The target here is a thioredoxin-like fold domain-containing protein (the chain shown may be one domain of a longer one), and the binder is a 94-residue helical minibinder. Poses and verdicts alike come from computed predictions of the interface; no affinity was measured, so whether any of these designs really binds is unknown.

Target sequence: MTKQNIKVLGSGCATCETLYNKVLAVAKEIEPTTEVEYSTDISKIVELGAMSSPVFAINDKIITAGRIPDDEEIKTAILENSKI

Starting design: GPEEKFSEEEVKRLIREAAKQMGPEAEKFAEKFWEIIKEEGYLEFLKKMEEEDIKLLFGYMFLIAKKNKIKAEDREKLREVAEEVVERYKKAMQ

Backbone model:
Amino acid sequence: MTKQNIKVLGSGCATCETLYNKVLAVAKEIEPTTEVEYSTDISKIVELGAMSSPVFAINDKIITAGRIPDDEEIKTAILENSKI
Amino acid sequence: GPEEKFSEEEVKRLIREAAKQMGPEAEKFAEKFWEIIKEEGYLEFLKKMEEEDIKLLFGYMFLIAKKNKIKAEDREKLREVAEEVVERYKKAMQ
């Protein structure tokens, strides 16, 4: 079982921090030892090919960009990607 | 215009902040792209963009230039990159 790499990318704005805290809370509810990377490195957003920020990504695949998903959407994305 | 979010100085600052995050080479490219943005008339469009989108727009300009090995002194190729990226954002905002 390979642990997923969960990332939140943004420019450091309030919306970016809100997304990070929400993703972190949901991820830790599923698995308390889960780590979520938070980065304000613009090059990482461009490398993923996102045209909007903030970005929620798992295993270098964009889950959402430019919006904050609700808790159920985050939970589903994490669970679907934890099996690989 | 009535929908402007930022002054010229604020747009320049946001581009420079994005470049600073990406390193000294990006800062050199930011100065060249800033000249192009003003010369080509893109500033009025950028003034209406969200802060994060302005930073990301510059990020695309720089990284596309780097991927294609375009030198900071090649103003014509930099102009082509700037045009492509600005047009992507204009289309996305329609």

The starting design was modelled against two loops of the target (G10-S11 and G49 to S53) and the stretch T40 to E47, most of which is helix. Three binder helices did the work. On helix 1, Q21 hydrogen-bonded to the backbone of target T40 and packed against I42, while M22 lay on I42 and S43. On helix 4, E52 hydrogen-bonded to target S11 and S53, L56 sat against I45, M51 and S52, Y60 packed on V46, A50 and M51 with hydrogen bonds to the backbone of G49 and A50, and L63 covered S43 and V46. On helix 5, Y89 packed on target M51 and hydrogen-bonded to its backbone. Each mutant below is one or two replacements made on the baseline, meaning the best design up to that moment.

The first mutant was E52->K plus A92->K, and it was predicted to be a weaker binder than the baseline, so the starting design stayed. E52 had been hydrogen-bonded to target S11 and S53; A92, on helix 5, had no steady contact. The model gave no pose for the mutant that could be trusted, so its new contacts are unknown. My inference is that a positive lysine couldn't replace the carboxylate at 52, but the two replacements came together and can't be separated.

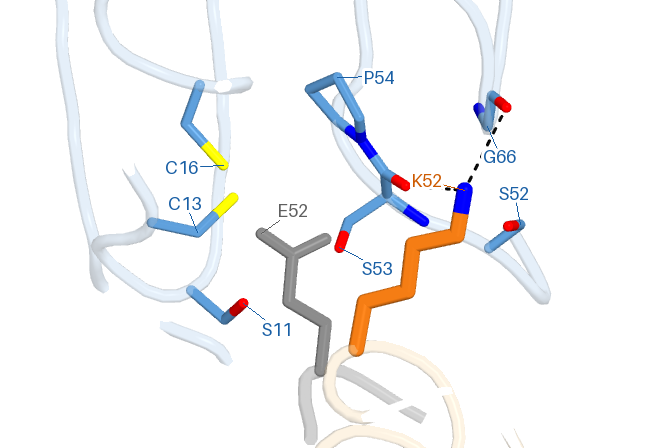
E52->K in close-up, with the old side chain gray, the new one orange and target residues including S11, C13 and S53 blue. These views use one predicted model apiece and draw its polar contacts as dashes; the text goes by what most predictions agree on, which may be fewer bonds.

Next came E52->D plus L56->Y, which the prediction made more potent than the baseline at binding the target. Both were carried forward. D52 kept the hydrogen bonds to target S11 and S53 with a shorter acid. Y56 reached I42, I45, S52 and S53 and added a hydrogen bond to S53, where L56 had only packed. Nearby, Q21 gained a hydrogen bond to the backbone of I42, and A92 now packed on M51. A tyrosine probably suits this mixed patch because it is both greasy and polar, though the pair was only tested together.

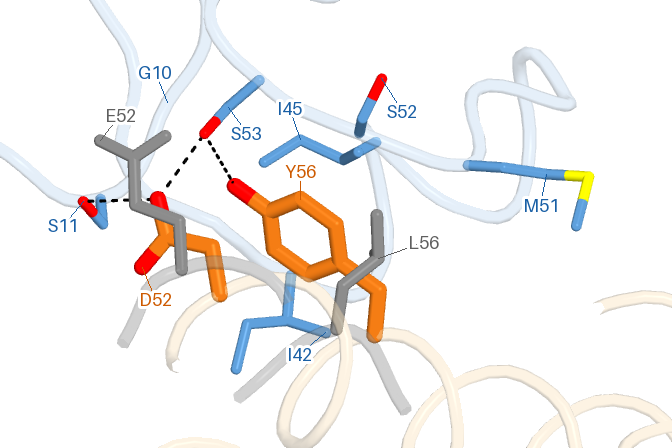
L56->Y and E52->D in close-up, with target residues including S11, I42, I45, S52 and S53.

Y89->F, on helix 5, was likely neutral for binding relative to the baseline, going by the prediction, and it wasn't carried forward. Phenylalanine lacks the hydroxyl, so the hydrogen bond to the backbone of target M51 went, while the packing on M51 stayed. The inference is that the ring's packing matters more here than that one hydrogen bond.

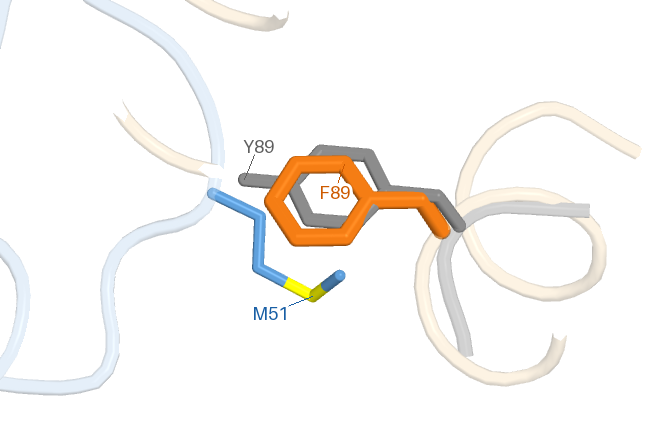
Y89->F in close-up, with target residue M51.

M22->F, on helix 1, was predicted to be a much weaker binder than the baseline, which kept its methionine. The contacts don't explain this: both side chains packed on target I42 and S43. A rigid aromatic ring may fit less well there than a flexible methionine, but that is a guess from shape alone.

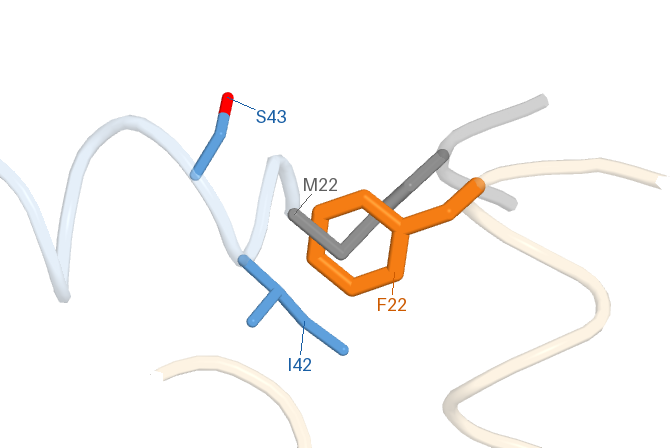
M22->F in close-up, with target residues I42 and S43.

Q21->M, one position earlier on the same helix, was computed to be less potent than the baseline at binding the target, and Q21 stayed. Q21 had been hydrogen-bonded to the backbone of target T40 and I42; M21 only packed on I42. New contacts appeared elsewhere, with D52 packing on S53 and D53 hydrogen-bonding to S52, yet they didn't make up the difference. Methionine has no polar group to satisfy that exposed backbone, which is the likely reason.

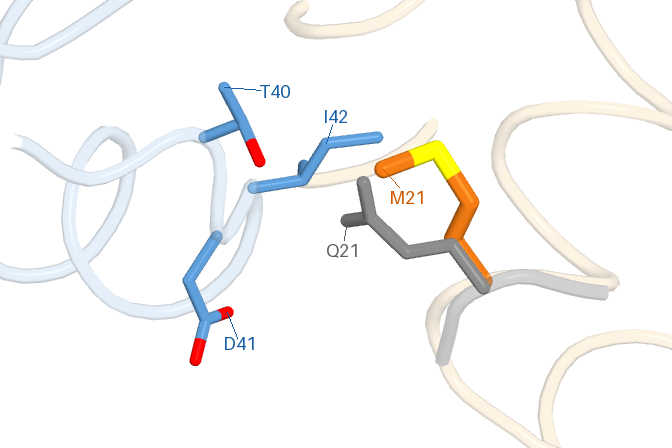
Q21->M in close-up, with target residues T40, D41 and I42.

A18->T plus M22->I, both on helix 1, was likely strongly detrimental to binding relative to the baseline, again by prediction, and neither was kept. A18 had only grazed target I42, while M22 packed on I42 and S43. No reliable pose came out for the mutant. Both new side chains are branched close to the backbone, which may crowd this helix against the target, but the blame can't be divided between them.

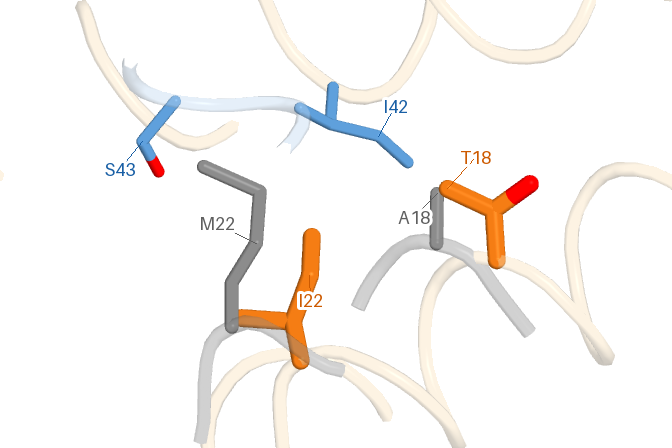
M22->I and A18->T in close-up, with target residues I42 and S43.

D53->Q, next to D52 on helix 4, was predicted to be a stronger binder than the baseline, and Q53 was carried forward. The residue itself hardly changed its contacts, brushing target M51 and S52 before and after. The shift was next door: D52 gave up its hydrogen bond to S11 and gained one to the backbone of S53, keeping the one to the S53 side chain. One possible reading is that removing a negative charge beside D52 let that residue settle on S53.

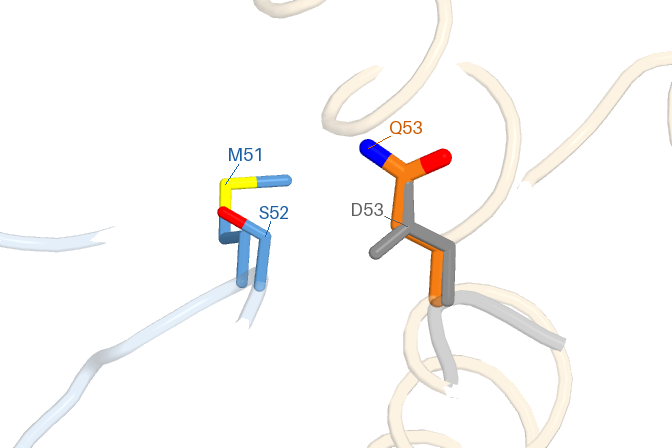
D53->Q in close-up, with target residues M51 and S52.

Q21->R was computed to be far less potent than the baseline at binding the target, so glutamine stayed again. R21 still packed on target I42, still hydrogen-bonded to the backbone of T40 and even added a bond to the T40 side chain. What it lost was the hydrogen bond to the backbone of I42, the same bond that Q21->M had lost. That may be part of the answer, but the contacts alone don't account for so large a drop.

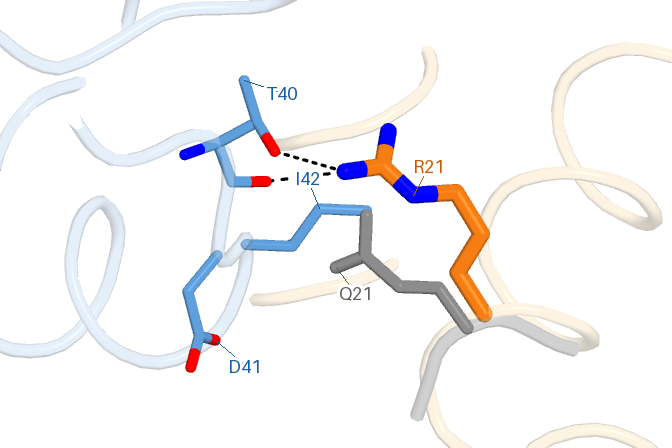
Q21->R in close-up, with target residues T40, D41 and I42.

D52->E plus K55->Q, both on helix 4, was likely very detrimental to binding relative to the baseline, as predicted, and neither was carried forward. D52 had held target S53 by side chain and backbone; E52 merely grazed S11 and S53. Residue 55 touched I42 only lightly either way, and Y89 lost its hydrogen bond to the backbone of M51. With the charge unchanged at 52, the extra length of glutamate is the likelier problem, though K55->Q came along with it.

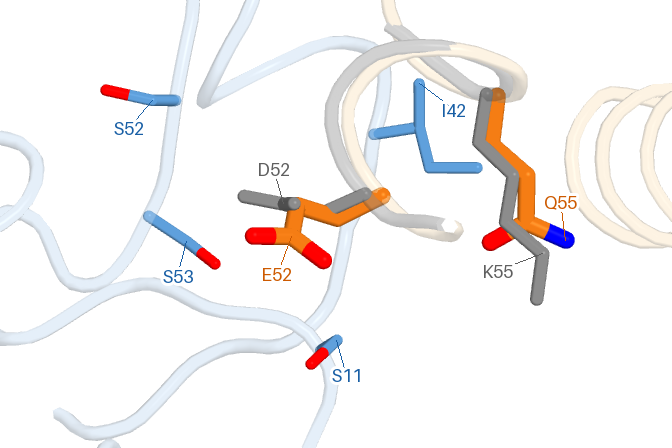
D52->E and K55->Q in close-up, with target residues S11, I42, S52 and S53.

A18->V, this time alone, was predicted to be a much weaker binder than the baseline, and the alanine stayed. V18 actually packed on target I42, where A18 had only brushed it, and Y56 picked up packing on M51. So more contact came with a much poorer prediction. The contacts don't show why; a bulkier side chain may simply be too much where helix 1 runs close to I42.

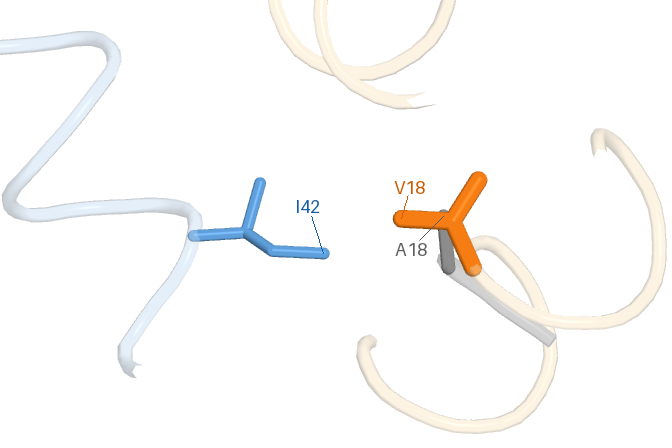
A18->V in close-up, with target residue I42.

A18->R plus D52->M was computed to be far less potent than the baseline at binding the target, and both were dropped. The mutant had no dependable pose. A18 had been a small residue near target I42, and D52 a hydrogen-bonding partner for S53. Methionine can't make those hydrogen bonds, which probably hurt, but the long, charged arginine at 18 arrived in the same mutant, so the shares are unknown.

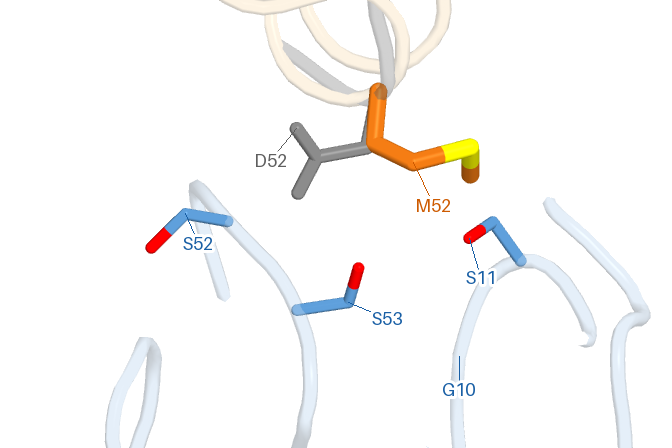
D52->M laid onto the earlier design's pose, with target residues G10, S11, S52 and S53.

D52->T, a single replacement, was likely detrimental to binding relative to the baseline, according to the prediction, so D52 stayed. T52 still packed on target S53 but lost the hydrogen bonds to its side chain and backbone. Threonine is polar but uncharged and shorter, so the likely lesson is that polarity alone isn't enough at 52.

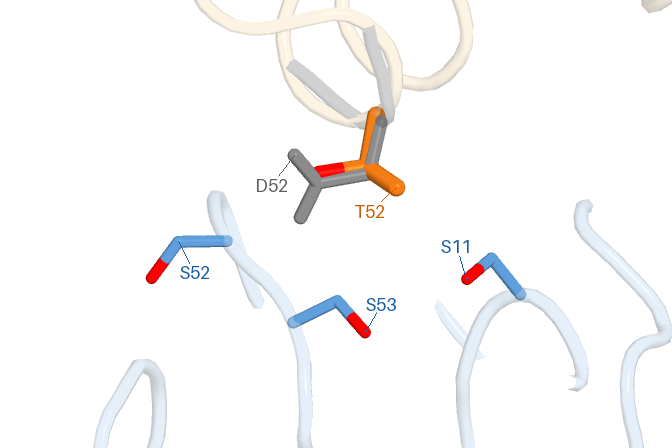
D52->T in close-up, with target residues S11, S52 and S53.

A18->N plus R88->H was predicted to be a much weaker binder than the baseline, and neither was kept. A18 grazed target I42 from helix 1, and R88 grazed M51 from helix 5. With no trustworthy pose, there are no new contacts to read. A larger, polar asparagine next to greasy I42 is a plausible culprit, but R88->H can't be cleared.

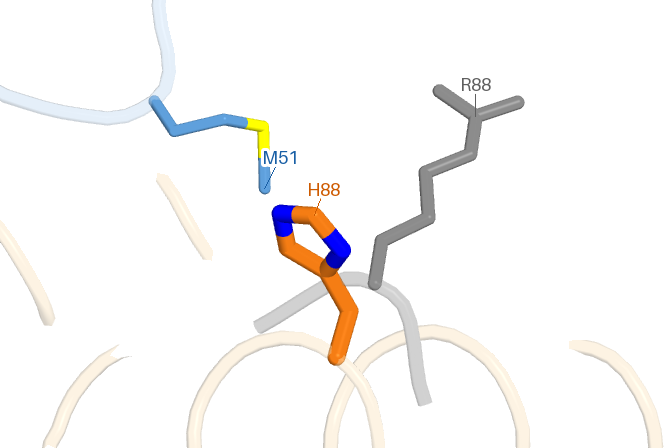
R88->H in close-up, with target residue M51.

M22->R plus R88->S was computed to be far less potent than the baseline at binding the target, and the baseline stood. In that baseline M22 packed on target I42 and R88 only skimmed M51. The mutant's pose was again uncertain. Putting a positive charge where a greasy side chain had covered I42 is the likely trouble, with the caveat that R88 changed too.

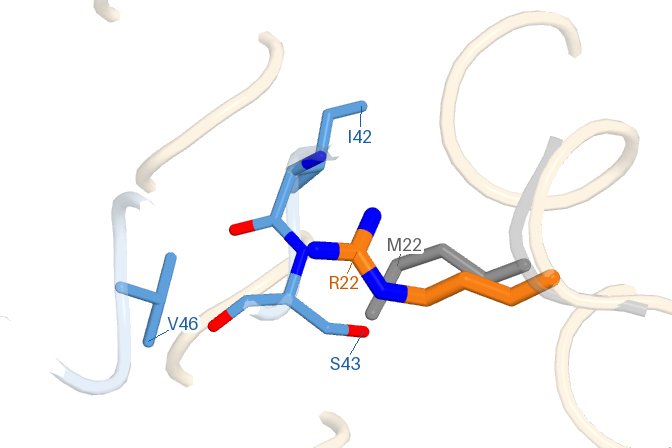
M22->R laid onto the earlier design's pose, with target residues I42, S43 and V46.

Y56->R, in the middle of helix 4, was likely strongly detrimental to binding relative to the baseline, on the predicted ranking, and Y56 stayed. The tyrosine had packed on target I42, I45, S52 and S53, and the model couldn't place the arginine mutant with any confidence. Arginine is long and charged, and probably a poor substitute for an aromatic ring over two isoleucines.

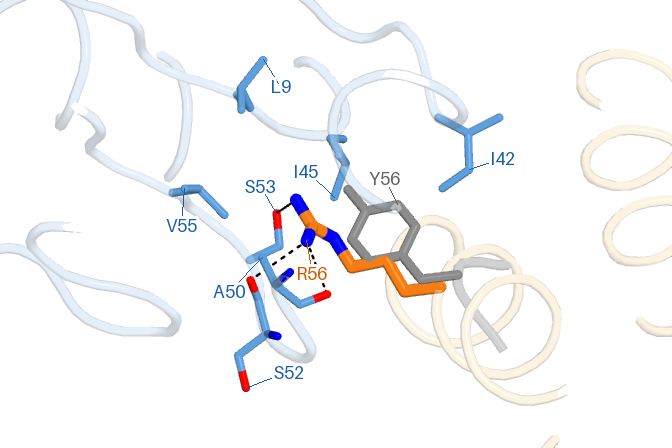
Y56->R in close-up, with target residues including I42, I45, S52 and S53.

G59->S, also on helix 4, was predicted to be a much weaker binder than the baseline, which kept its glycine. G59 had lightly touched target I42 and V46; S59 packed on V46. Meanwhile Q21 lost its hydrogen bond to the backbone of I42, and M22 lost its packing on I42. Even a small side chain here may push helix 1 out of place.

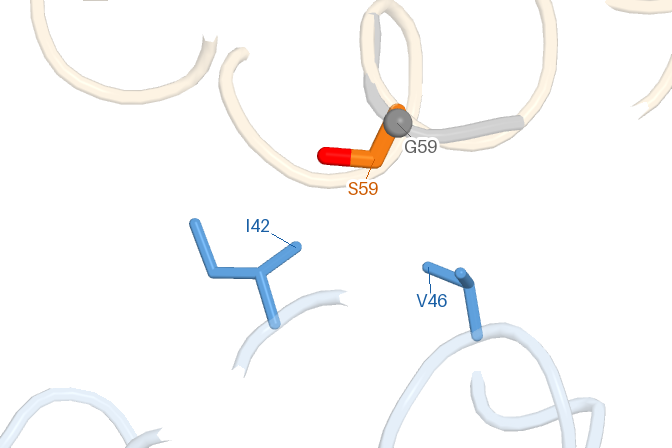
G59->S in close-up, with target residues I42 and V46.

G59->I, at the same position, was computed to be far less potent than the baseline at binding the target, and it wasn't carried forward. There was no firm pose to compare with G59's light touch on target I42 and V46. Isoleucine is greasy, as are its neighbours, so sheer size is the likelier objection.

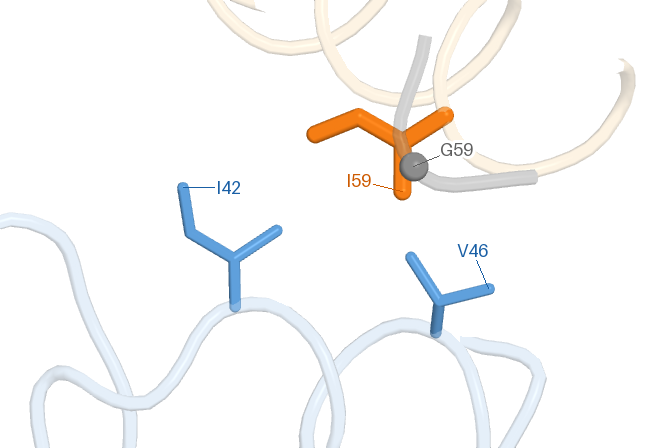
G59->I in close-up, with target residues I42 and V46.

Y60->H, right beside that glycine, was likely beneficial for binding relative to the baseline, as predicted, and H60 was carried forward. Y60 had packed on target V46, G49 and A50 and hydrogen-bonded to the backbone of all three. H60 kept the packing on V46 and G49 and the hydrogen bond to the backbone of A50. Elsewhere M22 gained packing on S43, and Y56 gained packing on M51. Residue 60 itself made fewer contacts, so perhaps the smaller ring let its neighbours sit better.

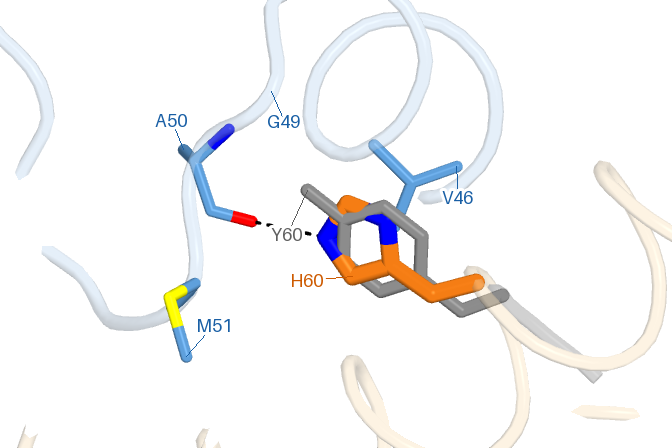
Y60->H in close-up, with target residues V46, G49, A50 and M51.

That mutant is the overall best: the starting design with E52->D, D53->Q, L56->Y and Y60->H. It was predicted to bind far better than the start, with a confidently modelled interface.

Final design: GPEEKFSEEEVKRLIREAAKQMGPEAEKFAEKFWEIIKEEGYLEFLKKMEEDQIKYLFGHMFLIAKKNKIKAEDREKLREVAEEVVERYKKAMQ

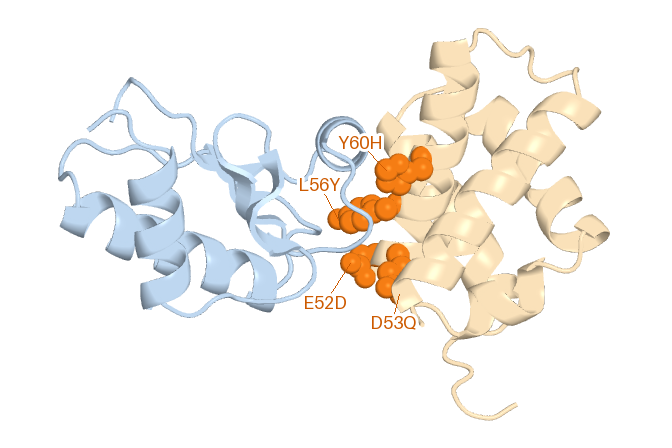
The whole final complex, target pale blue and binder pale orange, with the side chains that differ from the start as orange spheres.

So what does this target want from a binder? On helix 1, the predictions favor a glutamine at 21, able to hydrogen-bond to the backbone of target T40 and I42; a greasy residue and a charged one both did worse. Position 22 favors methionine over I42 and S43. Phenylalanine failed there alone, while isoleucine and arginine failed only in company. Keep 18 small: valine alone was much worse, and every larger residue tried there sat in a losing mutant, though the others were paired.

On helix 4, position 52 wants a short acid to hydrogen-bond with target S53. Threonine lost those bonds by itself, and the glutamate, methionine and lysine mutants, all paired, also fell behind. Position 53, at the edge, did better with neutral glutamine than with aspartate. Position 56 favors tyrosine, whose ring covers I42, I45, M51 and the serines; arginine was much worse. Leave 59 as glycine, since both serine and isoleucine cost a lot. At 60, histidine beat tyrosine while keeping a hydrogen bond to the backbone of A50.

On helix 5, an aromatic ring at 89 should pack on target M51, with the hydroxyl apparently optional. Above all, avoid adding bulk where helices 1 and 4 run close to I42 and V46, and don't count contacts as proof: A18->V gained some and still fared much worse in the predictions.